Interviewer: A tyrosine on a target strand stands out, touched by both a strand and a helix of the binder. It belongs to the cell division protein ZapA from a Clostridiaceae bacterium, and our partner for it is a 63-residue minibinder.

The target sequence is: MSDEVKRIQVRIGSMVYQLSASEDPTYIQETAEIANELIAKIARHYPSMNTSSTQVLALVNAVDAMRQAQADLKVAMADKDNAVQNEGELKAELARLREQFWELKKDLLYYKNLCNIHEQRLAELTNLQAGKIRQIRPRKTTVPKEYSLEGRQTSIDDLPDYKQEKIDD

The starting design is: SDDDDENSKWRITLRDKKDGKKTSVIIDRKKNPQELIGALLLFAVLALRAGPDAEPSVTIEPV

Here is the predicted structure of the unmutated complex.
């Protein structure tokens, strides 16, 4: 909340620094401890190295860690972008398969209905050949009632008035 | 000469462009050259701790 700059004293190696920081002082002190740990690690590995060289090597190692973190970020961003692209491609493929499934289901229902119609027609022809059945009236291509509306009888009945005259046969 | 001492001081500022936080220090580059190395090490670790989302920048200006 405060943008105020605070004076914070930290020690890096043998040197004490007066910092002006808007960060939390605890965070700054923790950072100094990490820096001193880097120095100490190098001093343990190279105990005869002087203090300046130890701090320069610690600095180089910190810069290398930054470089590696930046490289890792680039790889992670590329992996994320590839995953997003792959997800989009899979979603498009799934949509295409769903469309193909819907079309196949529609065709199945169409041919199932056509088979039912043909079975009815074969049954009518078989009955006609047996000679016991009056001729089945051909079903003309009448307008189904569902074109019409509830408005009349229904419509069929309603058809249109063609109303017309009644045919009394 | 002592007159050069006022021109030997630098203010080094680390600022994160994303949150505006900054840390600065004044060093005297002629008095102790090792002072610069320690300050840069601290700022490198600060930048490392800020993580990959941060946009740290360092500026150096005469005081």
């Amino acid at each position: 909340m405060s943008d105020e700059v605070k004076r914070i004293q930290v020690r890096i190696g043998s040197m004490v620094y007066q910092l002006s920081a808007s960060e939390d002082p605890t965070y700054i002190q923790e950072t100094a401890e990490i820096a001193n740990e880097l120095i100490a690690k190098i001093a343990r590995h190279y105990p005869s190295m002087n203090t300046s060289s130890t701090q320069v090597l610690a600095l180089v190692n910190a810069v290398d860690a930054m470089r590696q973190a930046q490289a890792d970020l680039k790889v992670a961003m590329a992996d994320k972008d590839n995953a997003v692209q792959n997800e989009g491609e899979l979603k498009a493929e799934l949509a295409r398969l769903r469309e193909q499934f819907w079309e196949l289901k529609k065709d199945l229902l169409y041919y199932k209905n056509l088979c039912n119609i043909h079975e009815q027609r074969l049954a009518e022809l078989t009955n006609l050949q047996a000679g016991k059945i009056r001729q089945i009236r051909p079903r003309k291509t009448t307008v189904p009632k569902e074109y019409s509306l509830e408005g009349r009888q229904t419509s069929i009945d309603d058809l249109p008035d063609y109303k017309q005259e009644k045919i009394d046969d | 000469s002592d007159d050069d001492d006022e021109n030997s001081k630098w203010r080094i500022t680390l600022r994160d462009k994303k949150d505006g936080k900054k840390t600065s220090v004044i060093i005297d580059r002629k008095k102790n050259p090792q002072e610069l190395i320690g300050a840069l090490l601290l700022f490198a670790v600060l930048a490392l701790r800020a993580g990959p989302d941060a946009e740290p920048s360092v500026t150096i200006e005469p005081v």

Designer: That is the target's Tyr17. The binder's second strand pairs with the target strand just beyond it, while the binder's second helix lies across the neighbouring target helices. Every structure and binding verdict here comes from computation, not measurement.

Interviewer: Should I expect the replacement L42E to boost binding?

Designer: No, expect a steep decline, with no reliable complex predicted. The binder's Leu42 sits among the target's Ile12, Leu19, Thr31 and Ala32, where strand meets helix. Glutamate would bury a charge in this mostly nonpolar pocket, which probably explains the loss.

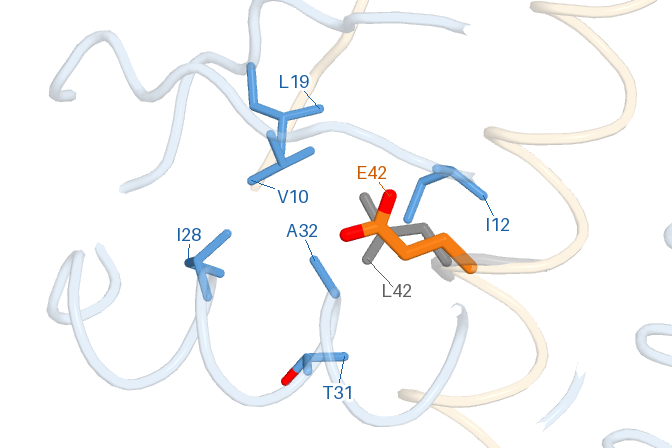
L42E overlaid on the earlier design's pose, with the old side chain gray, the new one orange, and target residues including Ile12, Leu19, Thr31 and Ala32 blue. These views use one predicted model apiece and draw its polar contacts as dashes; the text follows the consensus of the predictions, so the two can differ.

Interviewer: Does D53E compromise recognition of the target?

Designer: No, predicted recognition improves. Asp53, in the loop after the binder's second helix, makes no lasting contact. Glutamate, one carbon longer, reaches the target's Leu73, and the binder's Pro52 now also rests against the target's Ala69 and Gln70. The loop seems to settle more fully onto that helix. This mutant becomes the best design so far.

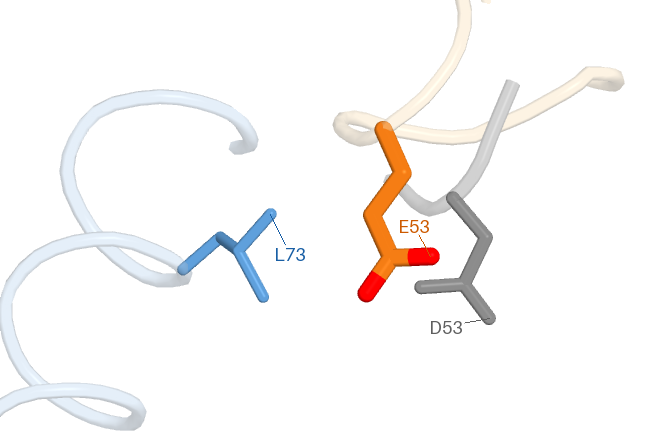
D53E beside the target's Leu73.

Interviewer: Could you check whether V25P gives the target a stronger partner than the best design so far?

Designer: It gives a much weaker one in the prediction. The binder's Val25 lies on the pairing strand, against the target's Tyr17 and Leu19. Valine favors strands, whereas proline constrains the backbone and lacks an amide hydrogen. That may distort the strand, and the binder finds no dependable position.

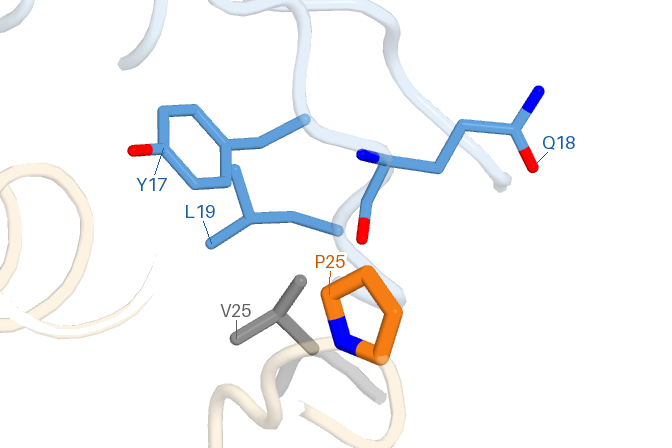
V25P with the target's Tyr17, Gln18 and Leu19.

Interviewer: Does R49Y disrupt the binder's association with the target?

Designer: Yes, modelled association is severely disrupted. From the binder's helix, Arg49 lies along the target's Tyr27, Thr31 and Ile34, forms a salt bridge with Glu30, and hydrogen-bonds to Thr31 and the Tyr27 backbone. Tyrosine has neither the charge nor the flexibility to reproduce this, plausibly why no convincing complex emerges.

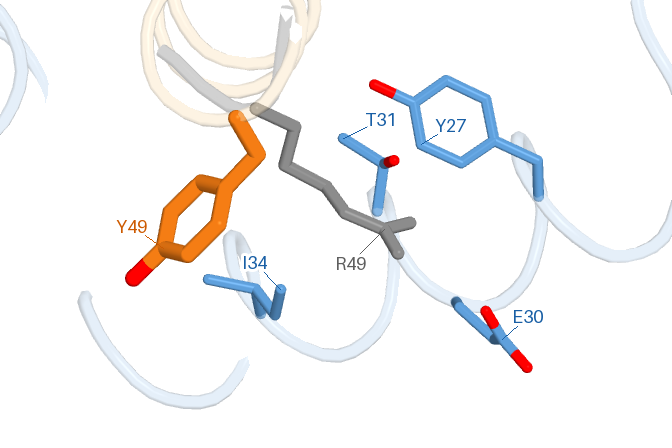
R49Y with the target's Tyr27, Glu30, Thr31 and Ile34.

Interviewer: Should I expect L48M, P52N and E53L together to boost binding?

Designer: No, a sharp decline is predicted, and the binder's placement becomes uncertain. Its Leu48 normally touches the target's Ala65 and Met66, with Pro52 and Glu53 continuing along that helix to Leu73. Losing proline's rigidity could loosen the loop, but this mutant cannot separate the effects of its replacements.

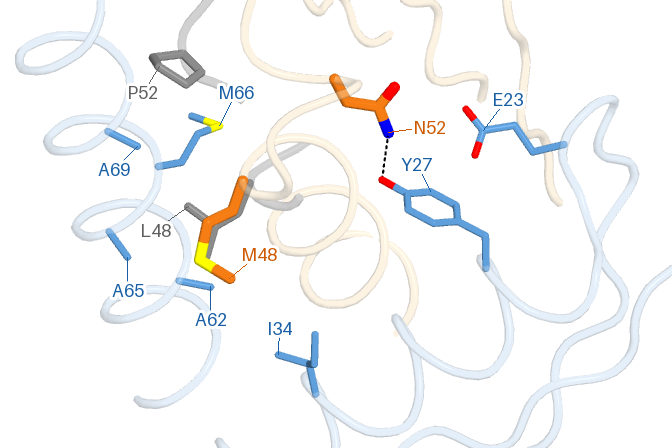
L48M and P52N, with target residues including Ala62, Ala65, Met66 and Ala69.

Interviewer: Does combining K22S, A44V and R49M compromise recognition?

Designer: Yes, computed recognition is compromised. The binder's new serine keeps the backbone hydrogen bonds to the target's Ser22. Val44 fits against the target's Leu59, Ala62 and Val63, which alanine only grazes. Met49 still touches the target's Tyr27 and Ile34 but loses arginine's salt bridge and hydrogen bonds. Elsewhere, the binder's Ile27 meets the target's Tyr17, and its Asp19 comes near the like-charged target Glu23. The polar losses may outweigh the added packing, though no replacement is isolated.

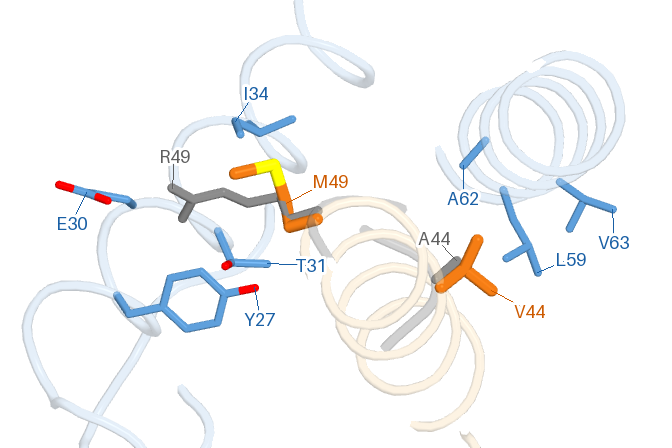
R49M and A44V, with the target's Tyr27, Glu30, Thr31, Ile34, Leu59, Ala62 and Val63.

Interviewer: Do S24T, E35Y and A47V together give the target a stronger partner?

Designer: No, a far weaker one is predicted, although the replaced positions look undisturbed. The binder's Thr24 still pairs with the target's Ser20, Tyr35 keeps glutamate's contacts with the target's Met15 and Tyr17, and Val47 presses more fully on the target's Met66. But the binder's Val25 loses its packing on Tyr17, and its Ala39 loses a hydrogen bond to that tyrosine. The binder's Gln34 gains the target's Met15 while giving up a hydrogen bond to the target's Ser52. The added bulk may shift the fit, but I cannot say which replacement is responsible.

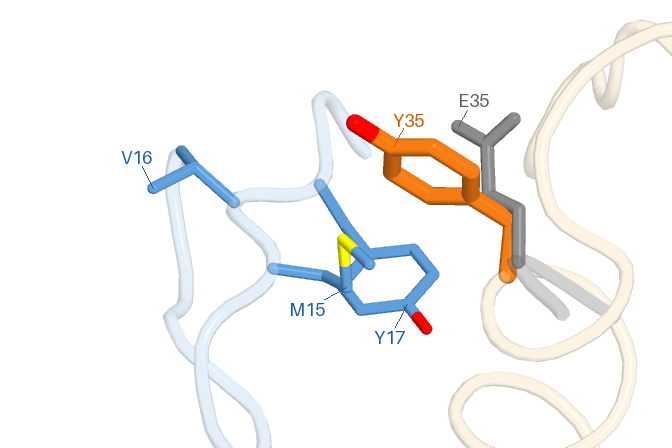
E35Y with the target's Met15, Val16 and Tyr17.

Interviewer: Does the combination of K22A, G38A and E53V disrupt association?

Designer: Yes, badly, and the prediction offers no trustworthy arrangement. The binder's Lys22 bonds to the target's Ser22 through backbone atoms, which alanine also has. Gly38 brings the binder's helix backbone within hydrogen-bonding distance of the target's Gln55, so even a methyl group might crowd it. Valine at 53 may also fall short of the target's Leu73. Any of these replacements could contribute.

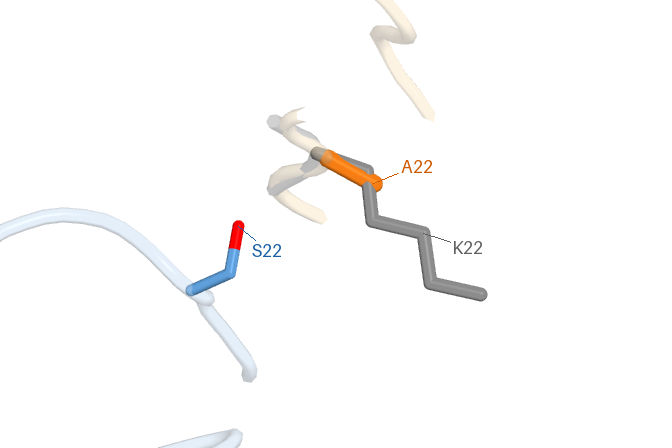
K22A beside the target's Ser22.

Interviewer: Should I expect P52M alone to boost binding?

Designer: No, expect a large drop, with no well-defined complex. The binder's Pro52 rests on the target's Ala69, Gln70 and Leu73. Methionine is nonpolar too, but long and flexible. I infer that proline's compact ring and its hold on the loop matter here, which would also fit the earlier mutant containing asparagine.

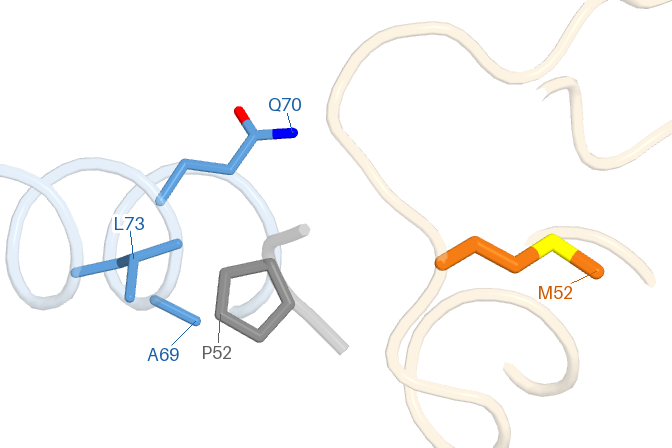
P52M overlaid on the earlier design's pose, with the target's Ala69, Gln70 and Leu73.

Interviewer: Does L42A compromise recognition?

Designer: Yes, predicted recognition suffers heavily, and the docking is unreliable. Alanine adds no charge, but it would leave much of the pocket by the target's Ile12 and Leu19 empty. Taken with the glutamate mutant, this suggests that the binder needs both size and nonpolar character at 42.

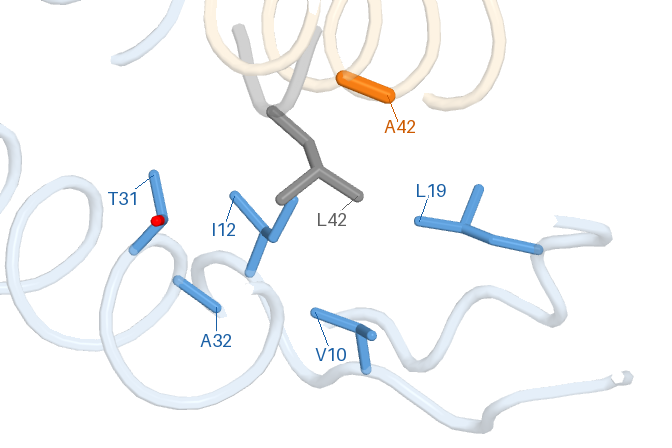
L42A with the target's Val10, Ile12, Leu19, Thr31 and Ala32.

Interviewer: Could you check whether A39G makes a stronger partner?

Designer: It makes a much weaker one computationally, without a credible binding position. The binder's Ala39 touches the target's Tyr17 and hydrogen-bonds to it through the backbone. Glycine could keep that bond in principle, but it removes the methyl group and tends to destabilize helices. Either effect might unseat this region.

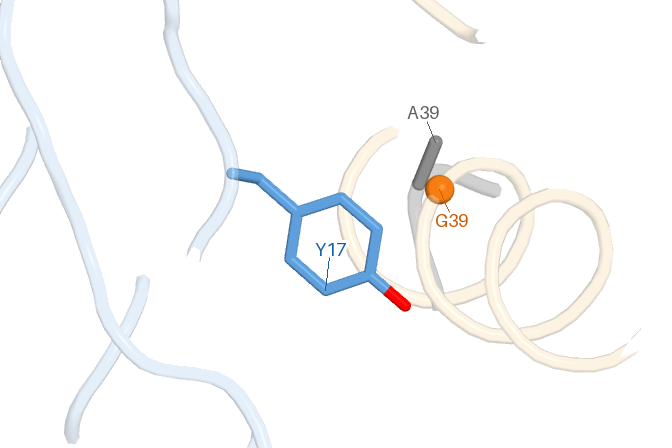
A39G beside the target's Tyr17.

Interviewer: Does V25W disrupt association?

Designer: Yes, it is predicted to disrupt it greatly, leaving the complex unresolved. Tryptophan offers more nonpolar surface, but that helps only where there is room. The space the binder's Val25 occupies against the target's Tyr17 and Leu19 is probably too tight for a double ring.

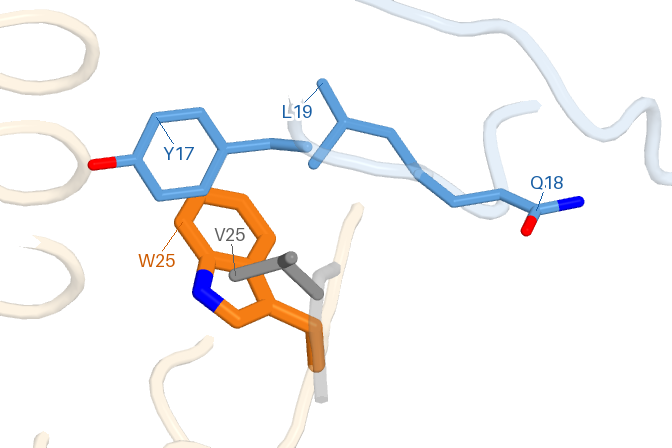
V25W with the target's Tyr17, Gln18 and Leu19.

Interviewer: Should I expect V25Y to boost binding?

Designer: No, a major decline is likely, again with no firm placement. Stacking a tyrosine on the target's Tyr17 sounds attractive, but the ring must also fit beside the target's Leu19. Along with proline and tryptophan, this points to a position that needs a compact, strand-friendly shape.

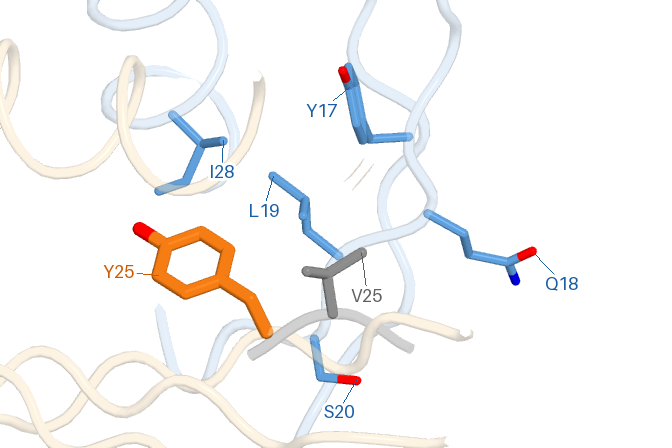
V25Y with the target's Tyr17, Gln18, Leu19, Ser20 and Ile28.

Interviewer: Do V25L, L41V and R49F together compromise recognition?

Designer: Yes, profoundly in the model, which settles on no clear complex. The binder's Leu41 reaches between target helices to Ala35, Ile39, Ala58 and Leu59, and valine may be too short for that. Leucine changes the branching at 25, and phenylalanine removes the polar bonds at 49. All are hydrophobic, yet each could spoil a specific fit, so the blame cannot be assigned.

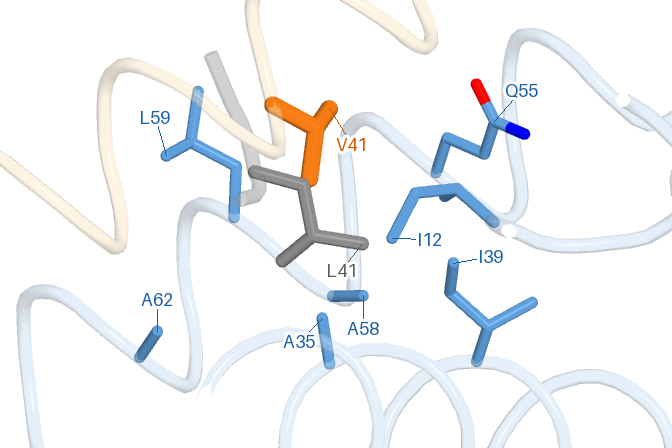
L41V with target residues including Ala35, Ile39, Ala58 and Leu59.

Interviewer: Do K22T, Q34E and S57E give the target a stronger partner than the best design so far?

Designer: Yes, a stronger partner is predicted. The binder's Thr22 preserves the backbone bonds to the target's Ser22, and threonine suits strands. Glu34, on the binder's helix, keeps glutamine's contact and hydrogen bond with the target's Ser52 and also touches Thr51. The binder's Ser24 adds a hydrogen bond to the backbone of the target's Ser20. Position 57, on the binder's third strand, has no steady contact before or after. No single replacement can take the credit, and all three carry forward into the new best design so far.

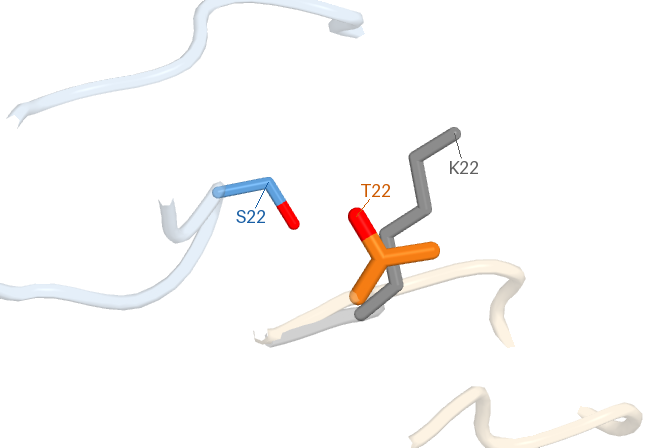
K22T beside the target's Ser22.

Interviewer: Does adding E6P, V25A and R49L disrupt association?

Designer: Yes, predicted association falls drastically, with no dependable docking. The binder's Glu6 has no regular contact with the target, though proline could disturb the first helix, where it sits. Alanine at 25 would cover less of the target's Tyr17 and Leu19, and leucine at 49 cannot form a salt bridge with the target's Glu30. Their individual shares are unknown.

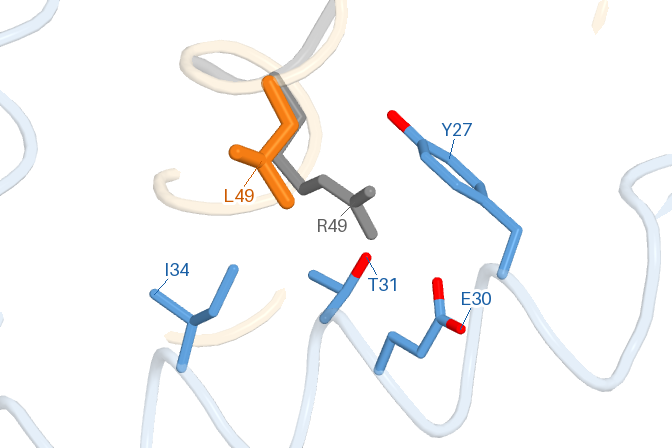
R49L with the target's Tyr27, Glu30, Thr31 and Ile34.

Interviewer: Which design comes out best overall?

Designer: The one carrying D53E, K22T, Q34E and S57E. It is predicted to bind far better than the starting design, with a confidently modelled interface.

Its sequence is: SDDDDENSKWRITLRDKKDGKTTSVIIDRKKNPEELIGALLLFAVLALRAGPEAEPEVTIEPV

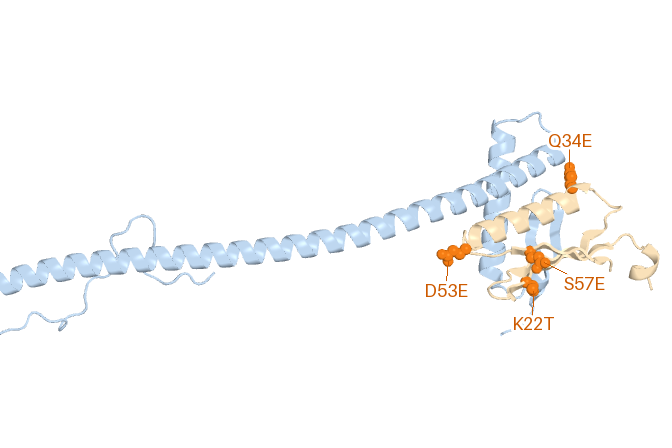
The whole final complex, with the target pale blue, the binder pale orange, and side chains that differ from the start as orange spheres.

Interviewer: So what does this target want from a binder?

Designer: The predictions favor a strand whose backbone pairs with the target's Ser20 and Ser22, beside a closely fitted nonpolar helix face. On the binder, that means compact Val25 and Ala39 against the target's Tyr17, and a full-sized Leu42 in the pocket by the target's Ile12 and Leu19. Arg49 supplies a positive charge and hydrogen bonds around the target's Glu30 and Thr31, and every mutant lacking it fares worse. Leu41, Val45, Leu46 and Leu48 complete the binder's helix face, and Gly38 allows a close approach, though none is tested alone.

At the edges, the predictions favor the binder's rigid Pro52 and a glutamate at 53 that reaches the target's Leu73, with Thr22 and Glu34 supported only as part of a combination. They argue against a charge or a cavity at 42, proline or aromatic rings at 25, glycine at 39, and trading the polar bonds of Arg49 for hydrophobic bulk.